Edits to a minibinder against a GNAT family acetyltransferase

The target was a GNAT family acetyltransferase from Betaproteobacteria.

Target sequence: MSTTPVLLLRPARAGDIDALAALSGELGYPCDPARFAARCATLLAAPEQHFVGVVEDNGAVCGWIHAFVLTLLEADPTVEIGGLVIGADWRGQGLGAMLLDAGEQWARQRGIASVSLRSAEHRHDAHRFYQRQGYQHVKNQLMLRKTL

Starting binder sequence: SDNLKEYEKEMKKKYPDLYKVYKKIKKFLKKNPDAIVIVRINDKTPELSEIFFPKKAKKVKKYVLKLLEKYGKLKFSYDDADDKHQRVKIRNR

In silico complex, binder last:
């Protein structure tokens, strides 16, 4: 029985990249590991624009969050949550709230007044989680894509 | 790698009162595994520590709050982390 009640929440490092990819694949979001690693390395190289936070249990990554600055011509900058992943064995223990709070603090440290995210309509559990954290549904949008 | 041990050494060096409280909470939780402690690093200082525990874990909450009152140099606050958990944030002024 684990007696490890102490976890470490910290910024991700290059050494975490494989664990981050594994967590995403484990939860049904498979992607090319090399492409995931390249994207993650790009994010970690731009800490002014991206925050990647991890929670670890004695070196084992239990979950991660990605938050980033969204800059638009027609609106003040916001921080968006690009991803929030909790390992299956760690769900229901508050780690999502811990990681989300870290992303929100990152936004505050940057002087940014709001944090938002986009979530697919069918993800009712995710919607409930964010609403309990004080997020409000503000609009629905169509996602239109053209492959070039 | 043992990132937690490295962080504990820095906490002990920079924030000895916070470290003393952290060590007592860690020891208490070995006997009362209802709660999870998060040691949180920000980019500039490791001064934030957070304790997350189920709302039902009244013994843990009572112990932590009593301990924090004893160490009057530490500031703390608490709020709901989600439906089932509370958190206590602890700062060294």
């Amino acid at each position: 029985m684990s007696t490890t009640p102490v976890l470490l929440l910290r910024p991700a490092r290059a050494g975490d990249i494989d664990a981050l990819a594994a967590l995403s694949g484990e939860l049904g979001y498979p992607c090319d590991p090399a492409r995931f690693a390249a994207r993650c390395a790009t994010l970690l190289a731009a800490p002014e624009q991206h925050f990647v936070g991890v929670v670890e249990d004695n070196g084992a990554v239990c979950g991660w969050i990605h938050a980033f600055v969204l800059t638009l011509l027609e609106a003040d900058p916001t921080v968006e949550i690009g991803g929030l992943v909790i390992g299956a064995d760690w769900r229901g223990q508050g780690l999502g709230a811990m990681l989300l709070d870290a992303g929100e603090q990152w936004a505050r440290q940057r002087g940014i007044a709001s944090v938002s995210l986009r979530s697919a309509e069918h993800r009712h559990d995710a919607h409930r989680f964010y609403q309990r954290q004080g997020y409000q549904h503000v609009k629905n949008q169509l996602m239109l894509r053209k492959t070039l | 790698s043992d990132n937690l041990k490295e962080y504990e050494k820095e906490m002990k060096k920079k924030y000895p009162d916070l470290y003393k409280v952290y060590k007592k909470i860690k020891k208490f939780l070995k006997k009362n595994p209802d709660a999870i402690v998060i040691v949180r690093i920000n980019d500039k200082t490791p001064e934030l520590s957070e304790i997350f525990f189920p709302k039902k874990a009244k013994k843990v909450k009572k112990y932590v709050l009593k301990l924090l009152e004893k160490y009057g140099k530490l500031k703390f606050s608490y709020d709901d982390a989600d439906d089932k958990h509370q958190r206590v944030k602890i700062r060294n002024r």

All structures and changes in binding were predicted by a computational model, and none was measured.

In trial 1, the predicted effect of N3D, Y22F, V37L and I38V on binding was negligible, and the starting design remained the incumbent. Binder Asn3 had hydrogen-bonded to target Arg13 and Glu56. Asp3 formed salt bridges with target Arg10 and Arg13 but lay near the like-charged Glu56, so attraction and repulsion may have cancelled. Binder Phe22 lost contact with target Val6, while the two strand substitutions kept their partners.

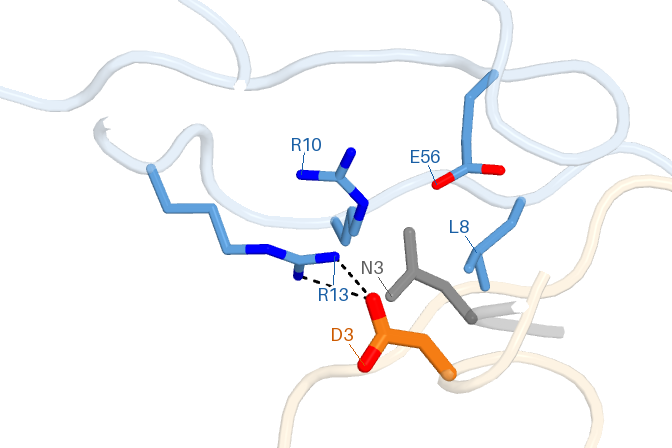
N3D beside target Leu8, Arg10, Arg13 and Glu56, with the old side chain gray, the new one orange and target residues blue. Here and below, any dashes link polar atoms that lie close in one sampled model; the discussion ignores those that don't recur across predictions.

Trial 2 introduced V39P and I41L, which severely impaired predicted binding and left no reliable pose. Both sites lay on the binder's first strand, whose backbone paired with target Pro5, Leu7 and Leu9. Proline lacks an amide hydrogen and probably disrupted that pairing, although I41L may also have contributed.

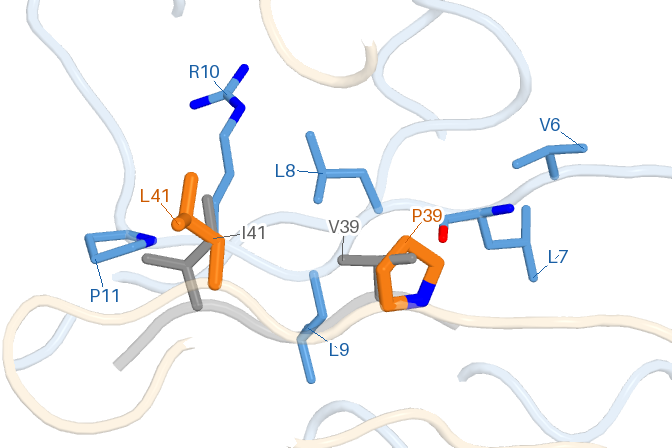
V39P and I41L beside target Val6 through Pro11.

In trial 3, I36V and L74I yielded a binder predicted to be about equivalent to the incumbent. Shortening binder Ile36 preserved its packing on target Leu7 and exchanged target Gln93 for Pro5, suggesting that a smaller branched hydrocarbon sufficed. Binder position 74 had no stable target contact in either form.

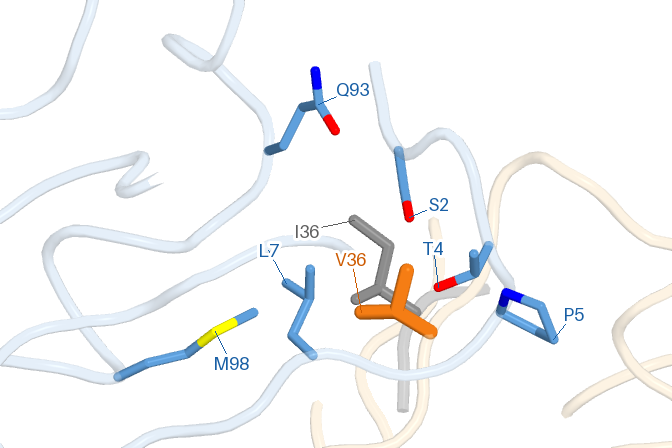
I36V beside target Pro5, Leu7, Gln93 and Met98.

The edits of trial 4, I36D and R40L, amounted to a downgrade in predicted binding. Binder Asp36 lost the packing on target Leu7. Binder Leu40 gave up the arginine's salt bridge with target Asp101 and settled against target Leu7, Leu9 and Met98. The strand pairing slipped by two residues, bringing binder Ile41 opposite target Leu7, so the edits appeared to have disturbed the original register.

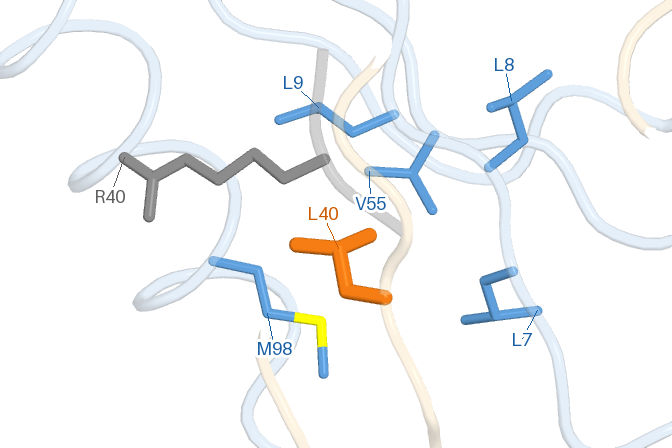
R40L beside target Leu7, Leu9 and Met98, with the old binder laid onto the new pose.

For L4R, I38Q, R40N and F52T in trial 5, the computed effect on binding was strongly unfavorable, and the binder could not be placed with confidence. Binder Leu4 had rested on target Val6, and binder Ile38 and Phe52 on target Met98. Removing this nonpolar cover together with the salt bridge of binder Arg40 plausibly cost too much at once.

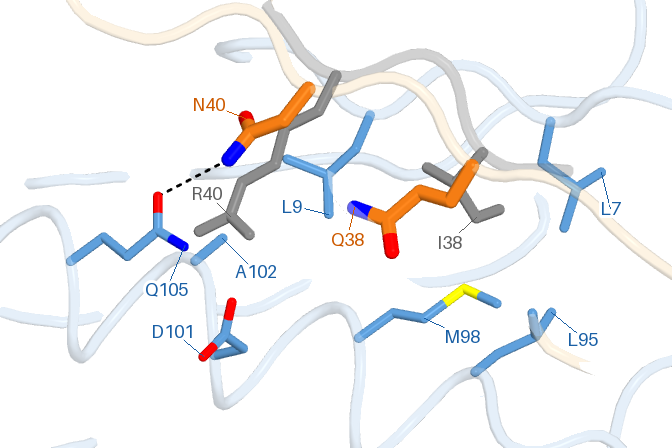
I38Q and R40N beside target Leu7, Leu9, Met98 and Asp101.

Trial 6 tested K26F and I41T, which weakened predicted binding. Binder Phe26 packed on target Val6, as the lysine had. Binder Thr41 kept its backbone hydrogen bond with target Leu9 but no longer packed on target Leu8 and Arg10. The smaller, more polar side chain was therefore the likelier cause, though it was not tested alone.

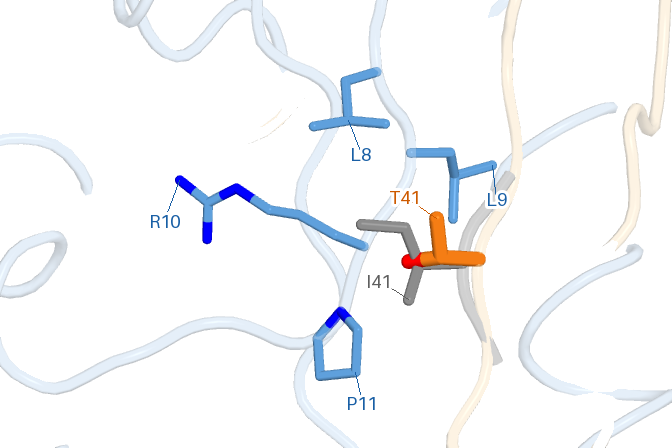
I41T beside target Leu8, Leu9, Arg10 and Pro11.

In trial 7, V37L, I41K, F53K and L67D produced a far looser predicted binder with no dependable pose. Leu37 had been tolerated in trial 1, which pointed to the other edits. Binder Lys41 would have brought a positive charge near target Arg10. Binder Phe53 and Leu67 had no lasting target contacts, but charging these hydrophobic sites may have destabilized the fold.

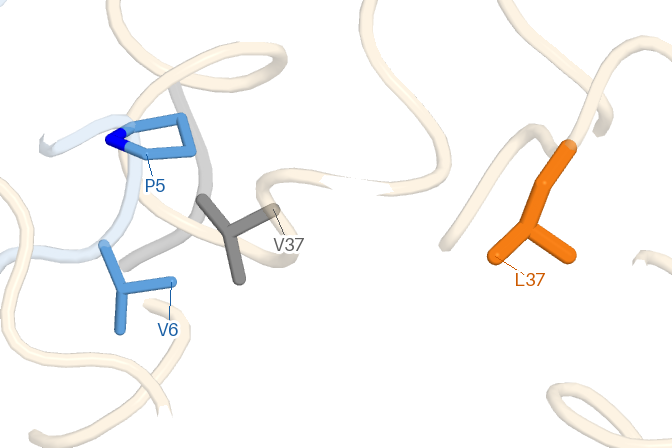
V37L beside target Pro5 and Val6, with the variant laid onto the earlier design's pose.

Trial 8 combined L4K, R40K, I41E and F52Y, a major downgrade in modelled binding that left the pose unresolved. Charged residues replaced binder Leu4 and Ile41, which had packed on target Val6 and Leu8, respectively. Binder Lys40 retained a positive charge and Glu41 could in principle have paired with target Arg10, but the lost hydrophobic packing may have mattered more.

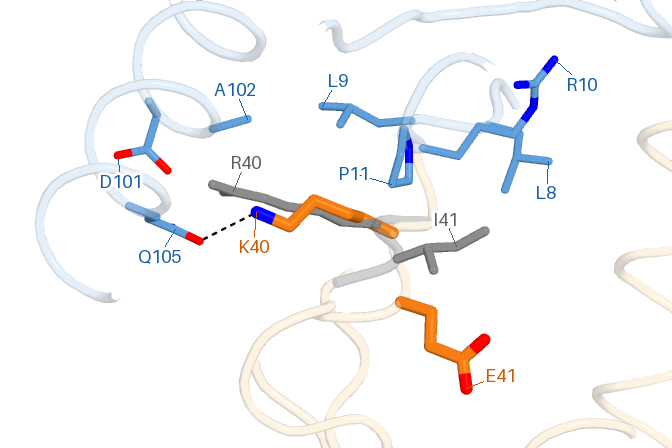
R40K and I41E beside target Leu8, Leu9, Arg10 and Asp101.

The predicted effect of V39A and D83N in trial 9 was essentially null. Binder Ala39 stopped packing on target Leu8 but kept the backbone hydrogen bonds with target Leu7 and Leu9, suggesting that the backbone mattered most here. Binder Asn83 still touched target Arg132 without the salt bridge. New hydrogen bonds from binder Ser1 to target Glu56 and binder Asn42 to target Gln109 may have compensated.

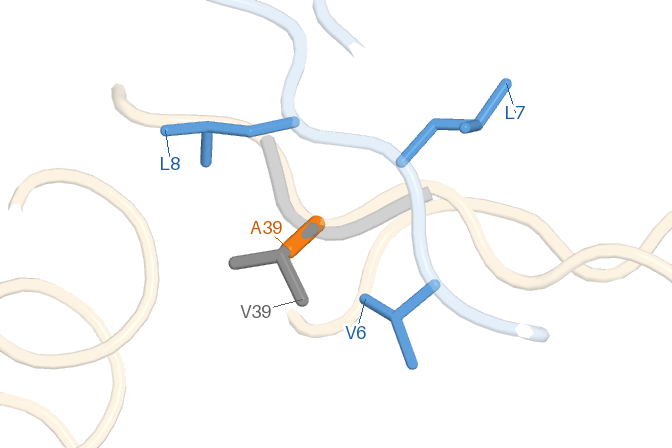
V39A beside target Val6, Leu7 and Leu8.

Trial 10 paired N3D with Y22D, which impaired predicted binding and gave no trustworthy pose. Asp3 and the loss of binder Tyr22's contact with target Val6 had both been tolerated in trial 1. The likelier problem was the charge at position 22, unsuited to a nonpolar neighbor and perhaps to the binder's own helix packing.

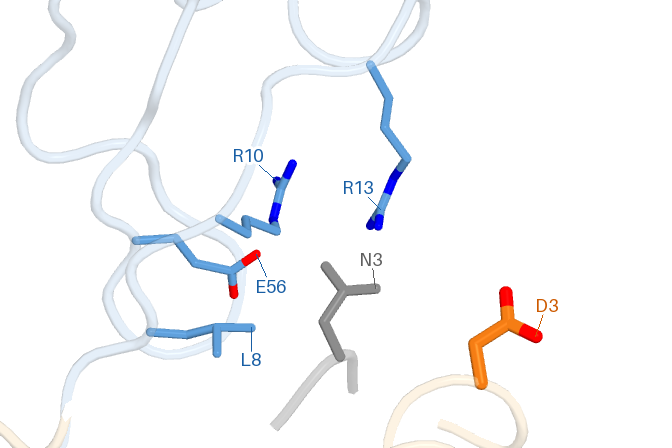
N3D beside target Leu8, Arg10, Arg13 and Glu56, with the variant laid onto the earlier design's pose.

Applied in trial 11, N3K and A35V yielded a looser binder in the model. Binder Lys3 lost the asparagine's hydrogen bonds to target Arg13 and Glu56 and found no stable replacement. A long, positive side chain may have fitted poorly near the target's arginines. Binder position 35 only grazed target Pro5 before and after.

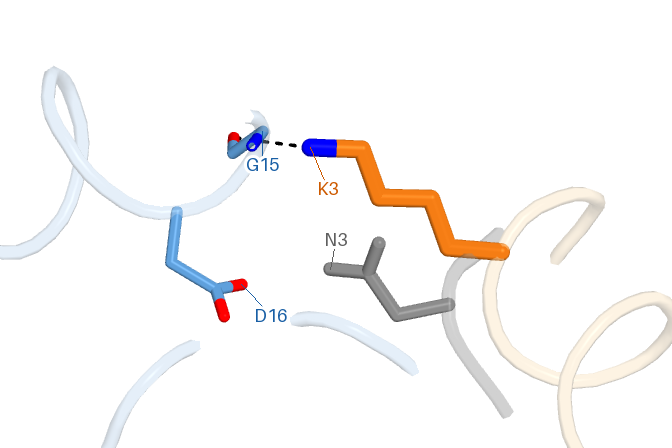
N3K beside target Gly15 and Asp16, with the old binder laid onto the new pose.

In trial 12, D2H, L4F, Y7G and V37Q represented a downgrade in predicted binding, with an uncertain pose. Glycine removed the binder ring that had packed on target Leu8 and may have loosened the first helix. Binder positions 4 and 37, both against target Val6, became bulkier and polar, respectively, while binder Asp2 had only brushed target Asn58. The individual effects could not be separated.

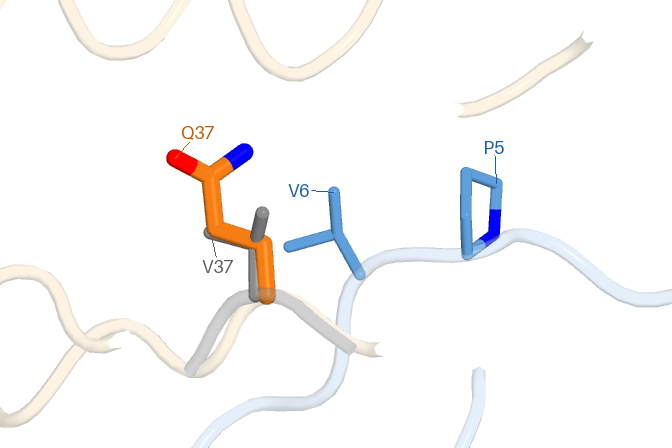
V37Q beside target Pro5 and Val6.

For K30E and A81F in trial 13, the predicted effect on binding was strongly favorable, and this variant became the incumbent. Binder Ala81, in a loop, had made a backbone hydrogen bond to target Gln133. Phe81 instead packed on Ala97, Met98 and Asp101 of a target helix, whereas binder Glu30 only skimmed target Pro5. Burial of the ring was the more plausible source of the gain, but the edits were not separated and the pose shifted, moving binder Asn3 to target Gly15 and Asp16.

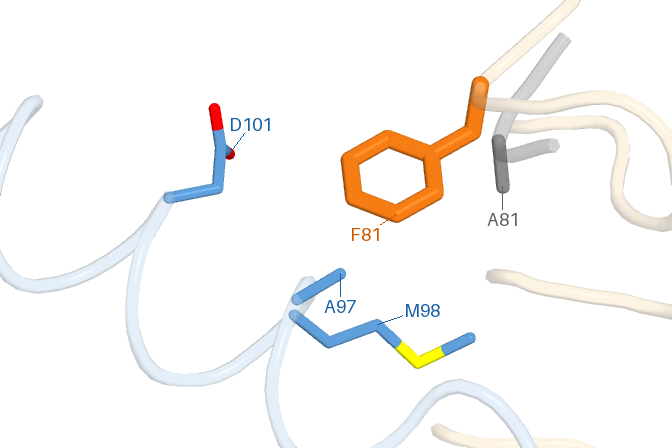
A81F beside target Ala97, Met98 and Asp101, with the old binder laid onto the new pose.

Trial 14 added E10F, D43N, L48E and F81M to the new incumbent and sharply reduced predicted binding. Binder Phe10 lost the glutamate's salt bridge with target Arg13, and binder Asn43 nearly lost contact with target Pro11. Binder Met81 kept target Ala97 and Met98 but not Asp101, while binder position 48 remained marginal. Several small losses may have accumulated.

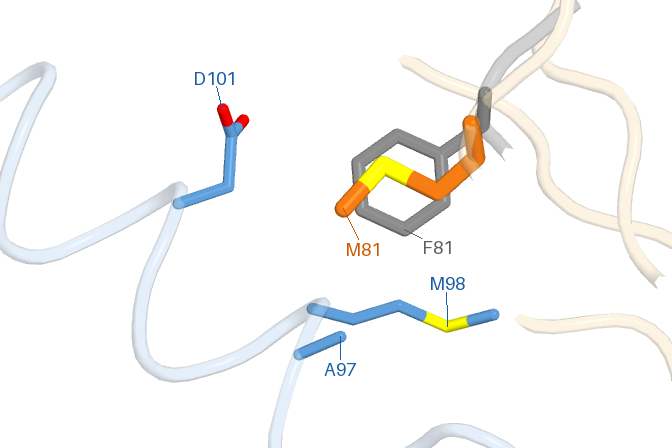
F81M beside target Ala97, Met98 and Asp101.

In trial 15, Y7D, A35K, I36E and H85R gave a binder predicted to be much looser than the incumbent. Binder Asp7 gained salt bridges with target Arg10 and Arg13 but lost target Leu8 and approached the like-charged Glu56. Binder Glu36 lost target Leu7, and Lys35 had no steady partner. Binder Arg85 added a hydrogen bond to the backbone of target Gln93, but the new polar contacts apparently did not repay the lost packing.

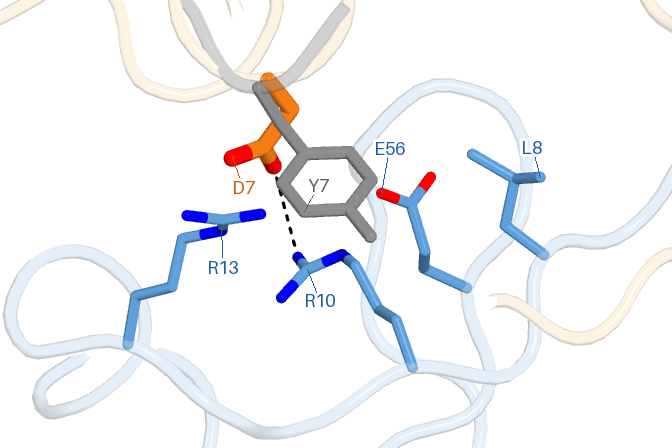
Y7D beside target Leu8, Arg10, Arg13 and Glu56.

The edits of trial 16, I41L and F52Y, constituted a large downgrade in computed binding. Binder Leu41 kept the backbone bond with target Leu9 and gained packing on target Leu8 and Arg10, while binder Tyr52 stayed on target Met98. The binder's first helix traded some partners, but the contacts did not explain a loss of this size.

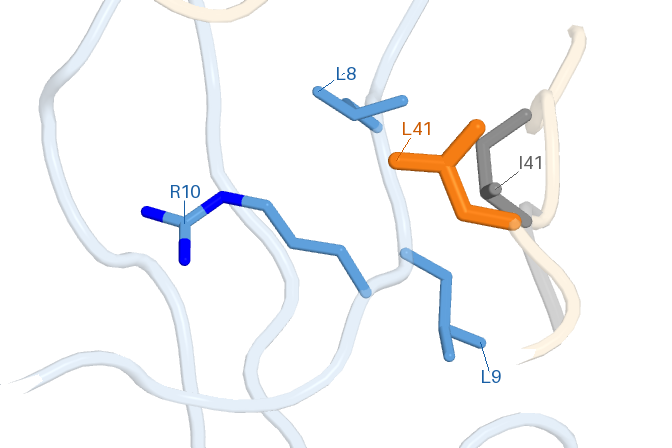
I41L beside target Leu8, Leu9 and Arg10.

In trial 17, the predicted effect of E6Y, V37L, I38L and F52Q was favorable, and the variant replaced the incumbent. Binder Leu37 added packing on target Val6, and binder Leu38 exchanged target Leu95 for Leu8 while keeping Leu7, Leu9 and Met98. Binder Gln52 still packed on target Met98 and added a hydrogen bond to the backbone of target Gly94, which phenylalanine's side chain could not make. Binder Tyr6 had no stable target contact. The pose shifted again, returning binder Asn3 to target Arg13 and Glu56, and no single edit could be credited.

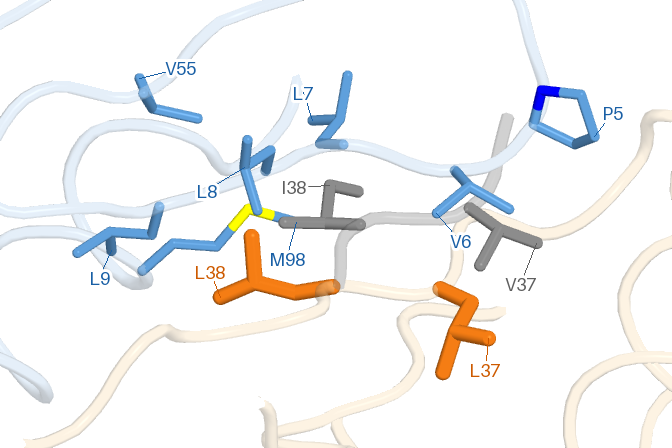
V37L and I38L beside target Pro5 through Leu9, Val55 and Met98.

This design, carrying E6Y, K30E, V37L, I38L, F52Q and A81F, was the best overall. It had a confidently modelled interface and was predicted to bind far better than the start.

Final binder sequence: SDNLKYYEKEMKKKYPDLYKVYKKIKKFLEKNPDAILLVRINDKTPELSEIQFPKKAKKVKKYVLKLLEKYGKLKFSYDDFDDKHQRVKIRNR

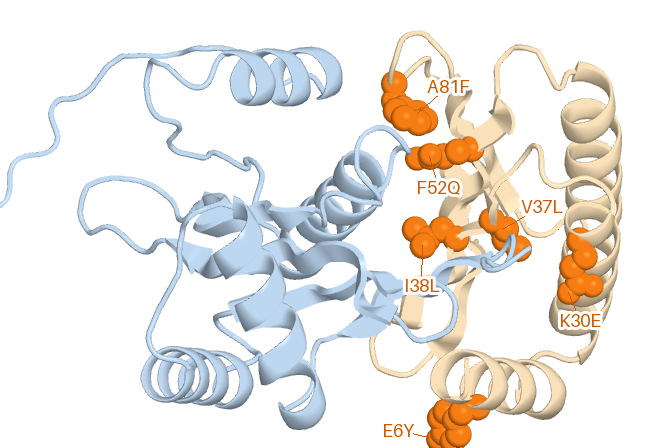
The final complex, with the target pale blue, the binder pale orange and side chains that differ from the start as orange spheres.

The predictions favored a binder strand, positions 36 to 41, paired through its backbone with target Pro5, Leu7 and Leu9. Its preferred side chains were Ile or Val at 36, aliphatic residues such as leucine at 37 and 38, Val or Ala at 39, Arg at 40 and Ile at 41. Every variant that replaced Arg40 or Ile41 fared worse, although always with other edits present.

Around that strand, the predictions favored nonpolar cover for target Val6 and Leu8 from binder Leu4, Tyr7 and Tyr22, and Asn or Asp at binder position 3 near target Arg13. On the helical side, they favored binder Phe81, which finally rested on target Gly94, and Gln52 against target Gly94 and Met98, with binder Lys89 balancing target Asp101. They argued against proline in the pairing strand, glycine at binder position 7, lysine at 3, and charges at the binder's packing positions 4, 7, 22, 36 and 41, even where a new salt bridge was available.